User: The target is acylphosphatase from Aminomonas paucivorans.

Target sequence: MDRKRPEPQLLCRRFLVEGRVQGVGFRRAGAEMARGLGLDGWIRNRGDRVEVLVQGAPEAVGAFARWLAQGPPWARVGCVKTWEEHPVPSGFCILPSVEEEDG

Starting antibody Fv, numbered sequentially along each chain: VH: EVQLVESGGGLVQPDGSLRLSCAVSGYSVEEGYYWNWIRQTPGKGLEWVASVDIEGDPSYNPSVKGRITISRDGSKNTFYLQMNSLRAEDTAVYYCAKATPKDDSFSTDVWGQGTLVTVSS VL: DIQLTQSPSSLSASVGDRVTITCRASKSLKLLETNILNWYQQKPGRAPKLLIYANSKLQSGVPSRFSGSGSGTDFTLTISSLQPEDFATYYCQQELNRRLTFGQGTKVEIK

Modelled complex:
């Protein structure tokens, strides 16, 4: 294999998606979108919200974030909160649902 | 045309168990956005019991949580209501129904004929 | 839980009358720009039938004499000219969250 320095400028961002976002196929659609964009991370339900983390090229993270504002056809996204996170292992998965944190 | 047919109703003893089935034709149970069980008692209105969504996640009325389980089986194109520890207040006509997305609503637009469950006292 | 209270509990009217049924919710039913409230008709021994969805949208096959209006917490089903086949009990129902609730029903009888 050629000795070549990888030049990825990876972003890792977490999102909390509020609105009518559960029971509308959001997690499956999000996983398909993330994999199609070559993103690592995970998606899950947290309480009544969808929580997702993506890591990858800035353009791909940006495209994913734009998709999140709409979601799948019957989602009605209200608020999307986002922040940077530390890098994560490769691969994208759907995680088990979790409860809201205390307070 | 989507059609829903309930079965499994009847007379049951207190603390008994019963499984209701809803056979679905004209639509895949795995493609429906919400499959509902809704019950009705004489003189009281309609009461939602449970739903299973397109991702397979159940939701329950708090009054029945812990005693009732909703599930679906794509191979039989059927969804179920398992009822345990039955009480007199569970006596009702049980409808299965489908909610369909339209214009920001998941309205319940297809209903079965209903099946009577009687818990003897 | 979102409670729905219908008024009146029953009414008598003549064929041709304008009939109005109200439904009041304990919380706003507005999701973005849409009010997530449905209306059903039920005749004795029959399953409920959807009339109105999303507050004001007429279900396919439902006569145009039926209409829904209102916003937030206060909603109205109107039958502009009552017909003999409209004798039934009417229910409002919310599905704003994944915990559906119904009003107690309004029975419409012919005078």

All structures and binding effects here are computed, not measured.

Does heavy Y34F/D53E make the antibody bind the target better?

Reply: Yes, predicted binding goes up. In CDR-H1, F34 gives up the tyrosine's hydrogen bond to the target G23 backbone but still rests against that residue. In CDR-H2, E53 adds a salt bridge to target R27, probably because glutamate reaches farther than aspartate. Light E95 and R99 also gain salt bridges, to target R20 and D48. This variant becomes the baseline.

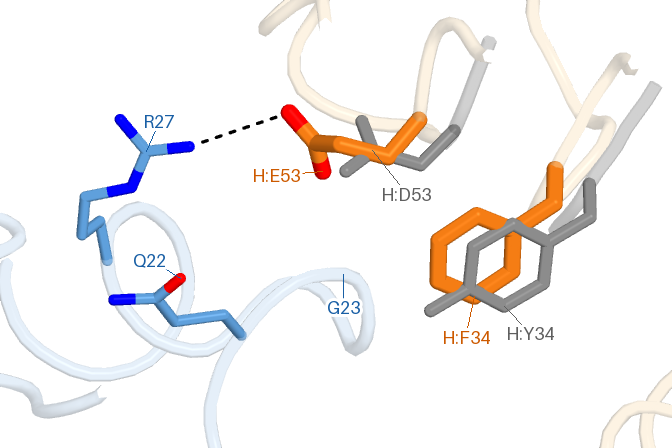
Heavy Y34F/D53E near target Q22, G23 and R27, with old side chains gray, new ones orange and target residues blue. Each close-up shows one of several predicted models, with close polar atoms joined by dashes; the text goes by what most predictions agree on, which may be fewer bonds.

User: Would heavy Y33S/D104G with light I36L strengthen the grip?

Reply: Yes, it is predicted to. Heavy Y33 lies against target V24 and W74, whereas the small S33 hydrogen-bonds to the G23 backbone. Heavy G104, in CDR-H3, loses the aspartate's salt bridge to target R76, while light L36, in CDR-L1, fits more closely against target R20. A snugger fit may outweigh the lost charge pair, though no single change can take the credit. All three carry forward.

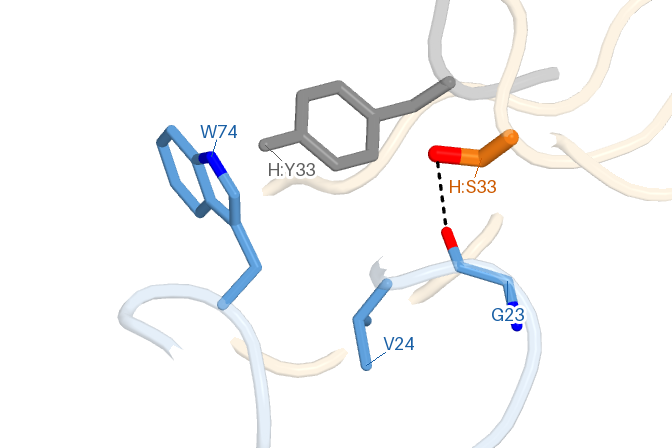
Heavy Y33S beside target G23, V24 and W74.

User: Would heavy F34N/E53Q bind any differently from the baseline?

Reply: Yes, far more weakly in the prediction, with no reliable placement on the target. Heavy F34 covers target Q22 and G23, and heavy E53 pairs with R27. Losing both an aromatic surface and a negative charge plausibly explains it. The baseline stays.

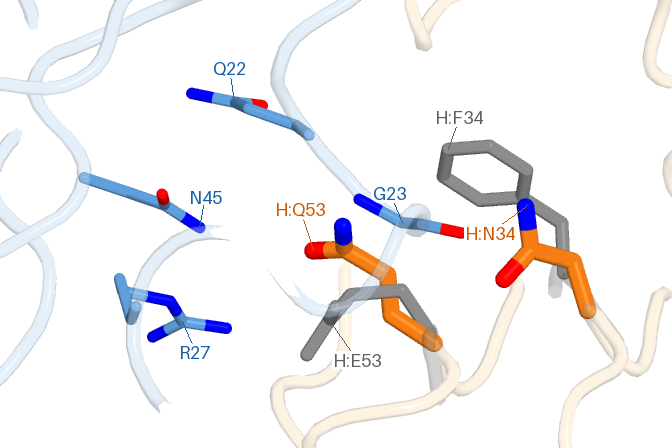
Heavy F34N/E53Q near target Q22, G23, R27 and N45.

User: Say we engineer in heavy E53D/I54Y with light L31Y. Gain, loss or no real change?

Reply: A large predicted loss, with no dependable pose. The shorter heavy D53 may fall short of target R27. The tyrosines could also crowd places where aliphatic side chains fit: heavy I54 against target G23 and V24, and light L31 against target G19 and R20.

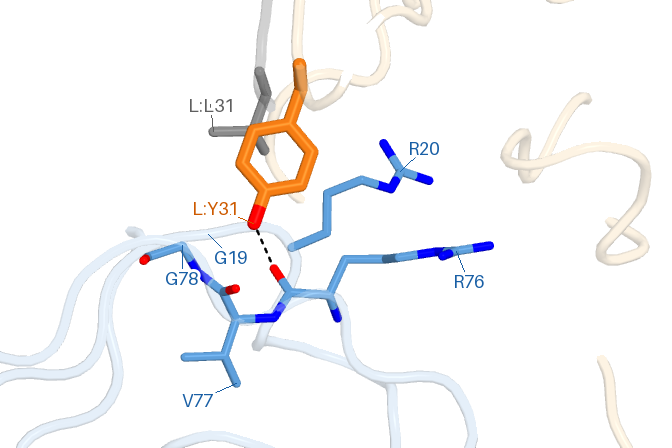
Light L31Y among target G19, R20, R76, V77 and G78.

User: Would you expect heavy F34Y/I54L with light L31F to help engagement?

Reply: No, it is expected to hinder it badly, and the binding arrangement becomes uncertain. These modest-looking changes add a hydroxyl near target Q22 and G23, move a branch point beside V24, and put a ring by G19 and R20. Shape may matter as much as hydrophobicity here.

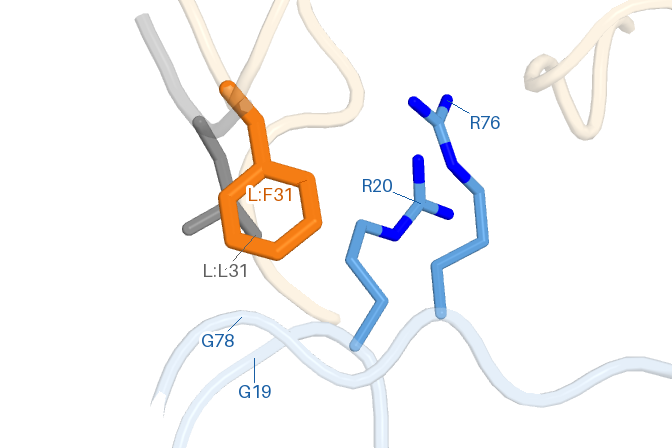
Light L31F near target G19, R20, R76 and G78.

User: Does heavy D57A/S105G improve binding?

Reply: No, predicted binding is far worse, and no trustworthy pose emerges. Heavy D57, in CDR-H2, touches target R27 and hydrogen-bonds to N45 and S97, bonds an alanine side chain cannot make. Heavy S105 only grazes target R20, but glycine there might loosen CDR-H3.

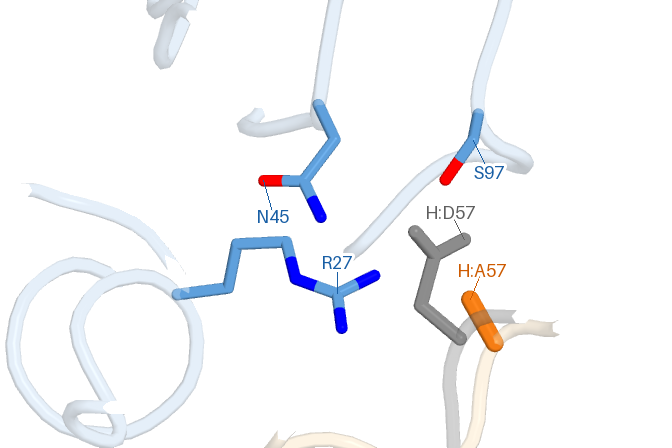
Heavy D57A with target R27, N45 and S97, the variant overlaid on the earlier design's pose.

User: Would heavy D57N/S105Q tighten the hold?

Reply: No, the modelled grip weakens. Heavy N57 loses the bonds to target N45 and S97 and only brushes R27, while heavy Q105 finds no lasting contact. The antibody shifts, and heavy E53 loses its salt bridge to R27. Since asparagine is about the size of aspartate, the carboxylate itself seems to matter.

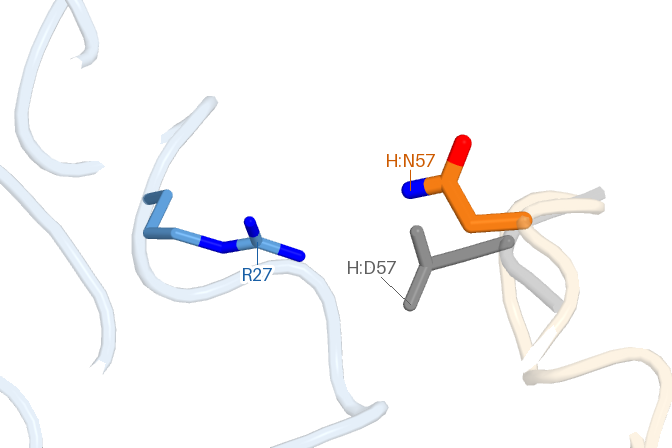
Heavy D57N beside target R27, with the old binder overlaid on the new pose.

User: Would heavy F34Y/D57N leave binding any different?

Reply: Yes, it is computed to be much weaker. Heavy Y34 regains its hydrogen bond to the target G23 backbone, but heavy S33 loses its own, so the two may compete. Heavy N57 again lets go of target N45 and S97, and the salt bridge from heavy E53 to R27 again disappears.

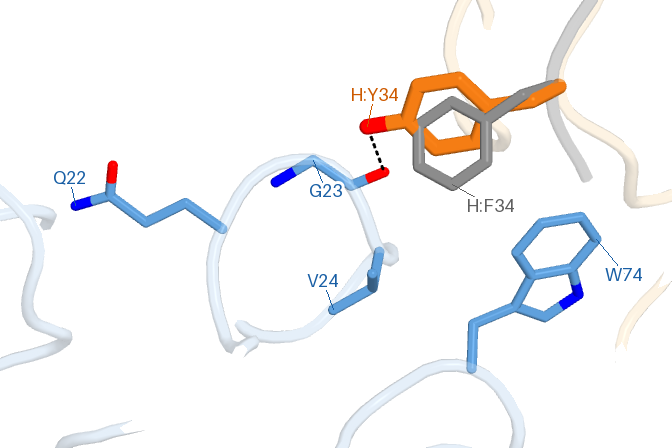
Heavy F34Y near target Q22, G23, V24 and W74, with the old binder overlaid on the new pose.

User: Say we pair heavy F34Y with light N97H. Gain, loss or neither?

Reply: A large loss, by prediction. Light H97, in CDR-L3, turns a glancing contact with target D48 into close contact and a hydrogen bond. However, heavy Y34 touches G23 without Q22, and heavy D57 loses its bond to target N45. These small differences don't explain the size of the drop, though tyrosine at heavy 34 is a recurring suspect.

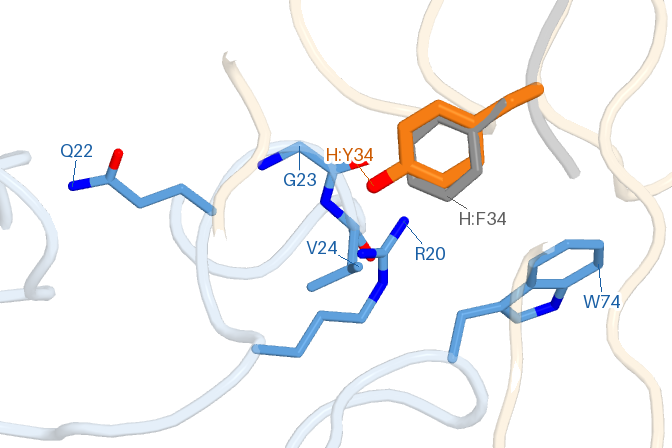
Heavy F34Y near target R20, Q22, G23, V24 and W74, with the old binder overlaid on the new pose.

User: Should heavy P58K with light R98K help the antibody engage?

Reply: Yes, the prediction says it helps. Light R98 only skims target Q22, N45 and D48, whereas the slimmer K98 hydrogen-bonds to Q22. Heavy 58 has no stable target contact as either residue, so any effect there is probably indirect. Heavy S33 also gains contact with target W74, although heavy F34 leaves Q22. This is the new baseline.

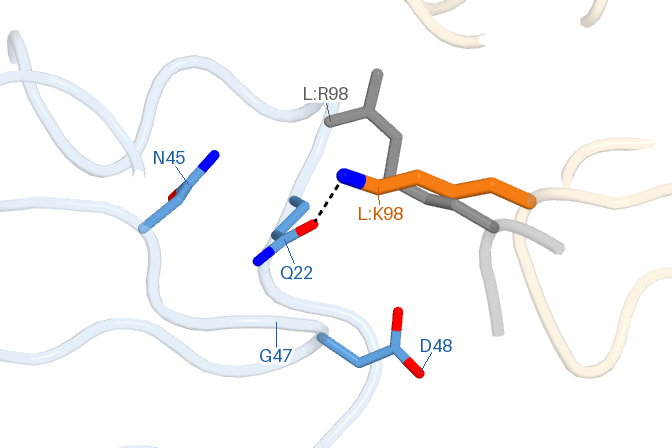
Light R98K among target Q22, N45, G47 and D48.

User: Does heavy F106L with light L31K bind better?

Reply: No, it is predicted to bind worse. Heavy F106, in CDR-H3, spans target R20 and V24, but leucine keeps only R20. Light K31 gains a hydrogen bond to the target G19 backbone while giving up the leucine's contact with R20. Its positive charge may also sit poorly near that arginine.

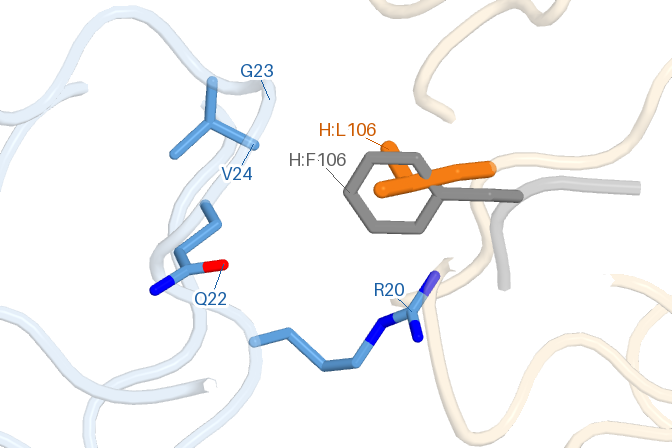
Heavy F106L near target R20, Q22, G23 and V24.

User: Would heavy E53I/P101F/F106E strengthen the grip?

Reply: No, the predicted grip is far weaker, with no credible pose. Isoleucine at heavy 53 cannot pair with target R27, phenylalanine adds bulk where heavy P101 meets target W74, and glutamate puts a charge where heavy F106 covers target V24. Any of these could contribute.

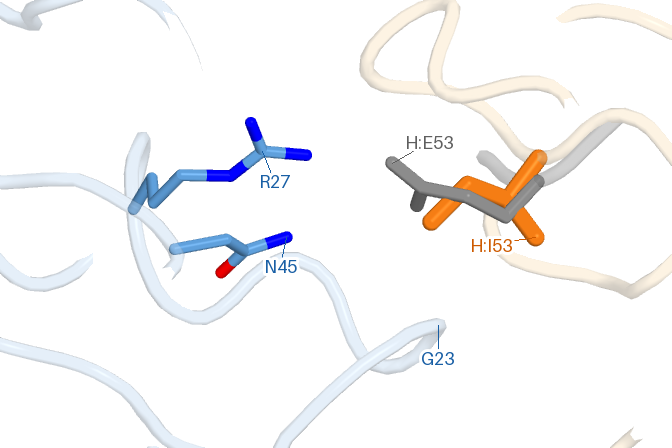
Heavy E53I with target G23, R27 and N45, the variant overlaid on the earlier design's pose.

User: Would heavy S33Y with light L32S/L36I differ from the baseline?

Reply: Yes, modelled binding is much weaker. Heavy Y33 returns to target V24 and W74 but lacks the serine's bond to G23. Light L32 lies across target R76 and G78, where serine hardly reaches R76, and light I36 draws back from R20. The light chain seems to need its leucines to cover these arginines.

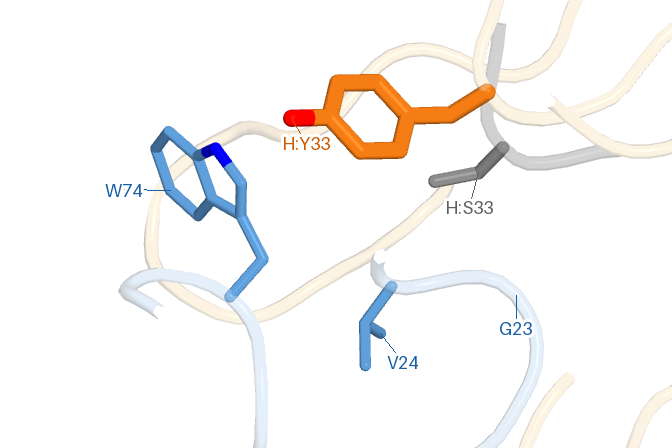
Heavy S33Y beside target G23, V24 and W74.

User: Say we introduce heavy I54Q with light L31E. Gain, loss or no real change?

Reply: A large computed loss. Light E31 forms a salt bridge with target R20, but heavy Q54 only skirts the target loop, losing the isoleucine's fit against G23 and V24 and its backbone hydrogen bond to R28. Heavy G104 also loses its backbone bond to R20. The new charge pair apparently cannot make up for this.

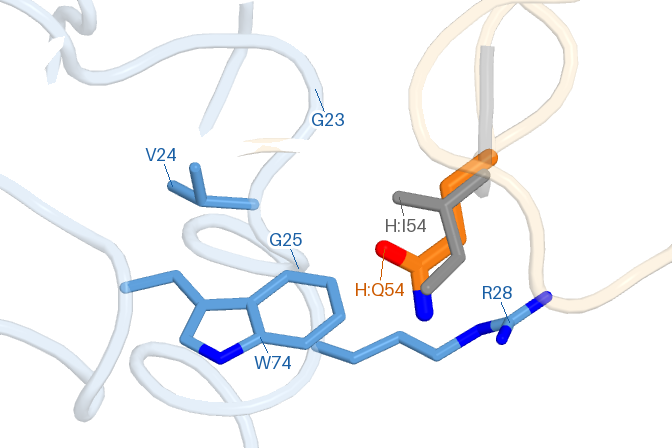
Heavy I54Q near target G23, V24, G25, R28 and W74.

User: Would you expect heavy S33H/I54M to help?

Reply: No, it is expected to hinder engagement. Heavy H33 loses the hydrogen bond to target G23 and meets W74 only lightly. Heavy M54 keeps V24 but loses G23 and the backbone bond to R28. Both longer side chains seem to fit this loop less well.

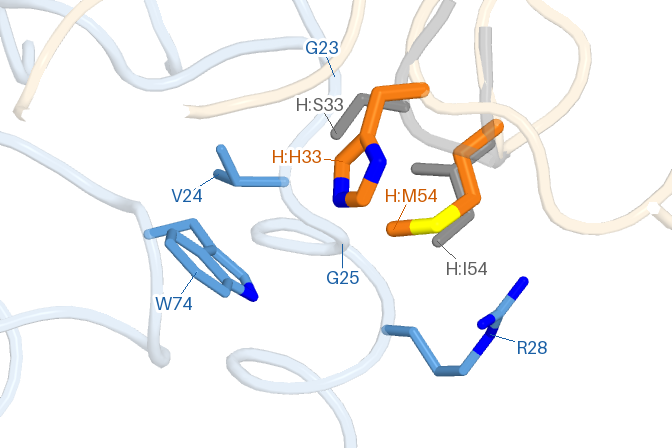
Heavy S33H/I54M near target G23, V24, G25, R28 and W74.

User: Does heavy I54W with light L32H/N97H improve binding?

Reply: No, predicted binding falls sharply, and the antibody's position cannot be pinned down. Tryptophan may be too large for heavy I54's place by target G23 and V24. Histidine replaces light L32's hydrophobic contact with target R76 and G78, while light 97 has only a faint contact with D48 to lose.

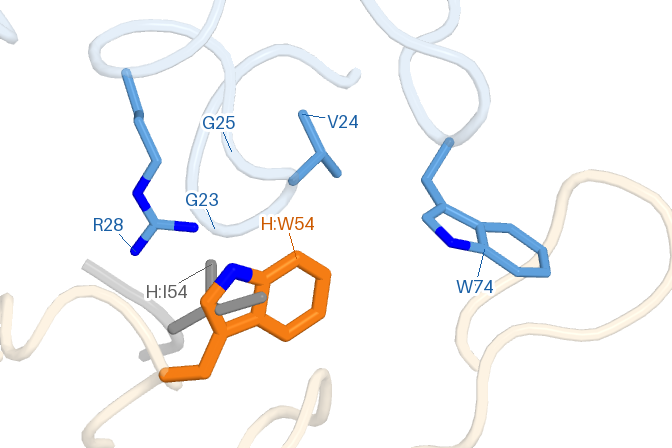
Heavy I54W near target G23, V24, G25, R28 and W74.

User: Would heavy S33A/I54R with light K98P strengthen the hold?

Reply: No, it greatly weakens the predicted hold. Heavy A33 still touches target W74 but has no hydroxyl for G23, and heavy R54 leaves G23 and V24 for W74. Light P98 rests on target Q22 and G23 without the lysine's hydrogen bond. The pose shifts and heavy E53 loses its salt bridge to R27, perhaps because the added arginine disturbs this acidic CDR.

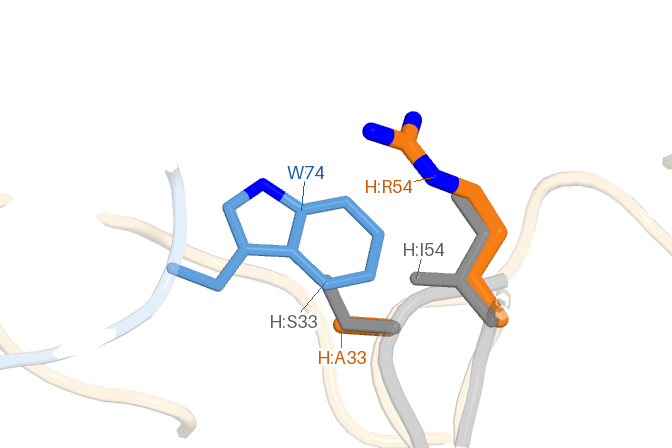
Heavy S33A/I54R beside target W74, with the old binder overlaid on the new pose.

User: Which design is best overall, and what does this target want?

Reply: The best carries heavy Y33S/Y34F/D53E/P58K/D104G and light I36L/R98K. It is predicted to bind far better than the start, with a confidently modelled interface.

Final sequence: VH: EVQLVESGGGLVQPDGSLRLSCAVSGYSVEEGSFWNWIRQTPGKGLEWVASVEIEGDKSYNPSVKGRITISRDGSKNTFYLQMNSLRAEDTAVYYCAKATPKDGSFSTDVWGQGTLVTVSS VL: DIQLTQSPSSLSASVGDRVTITCRASKSLKLLETNLLNWYQQKPGRAPKLLIYANSKLQSGVPSRFSGSGSGTDFTLTISSLQPEDFATYYCQQELNKRLTFGQGTKVEIK

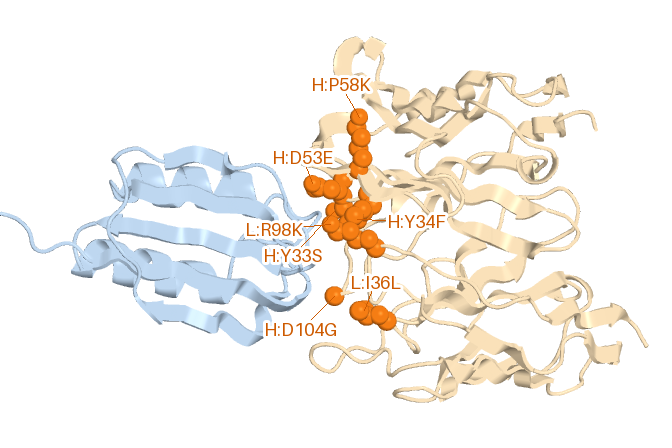
The final complex, with the target pale blue, the binder pale orange and side chains that differ from the start as orange spheres.

The predictions favor acidic side chains around target R27. Heavy E53, E55 and D57 all form salt bridges with it, while E55 also bonds to the helix backbone at F26, R27 and R28, and D57 to target N45 and S97.

Around target G23, V24 and W74, they favor a close fit: a small hydroxyl at heavy S33, a plain aromatic ring at F34, a branched aliphatic side chain at I54 and a compact P101. Heavy F106 links target V24 to R20, and light K98 bonds to target Q22.

At target R20 and R76, they favor mostly hydrophobic cover from light L31, L32 and L36, with light E95 supplying a salt bridge to R20.

They argue against neutralizing heavy 53 or 57, restoring tyrosine at heavy 34, replacing heavy I54, or making the light leucines aromatic or polar. Because every variant combines changes, these preferences are inferences, but a new hydrogen bond or salt bridge repeatedly fails to rescue predicted binding when the existing fit is disturbed.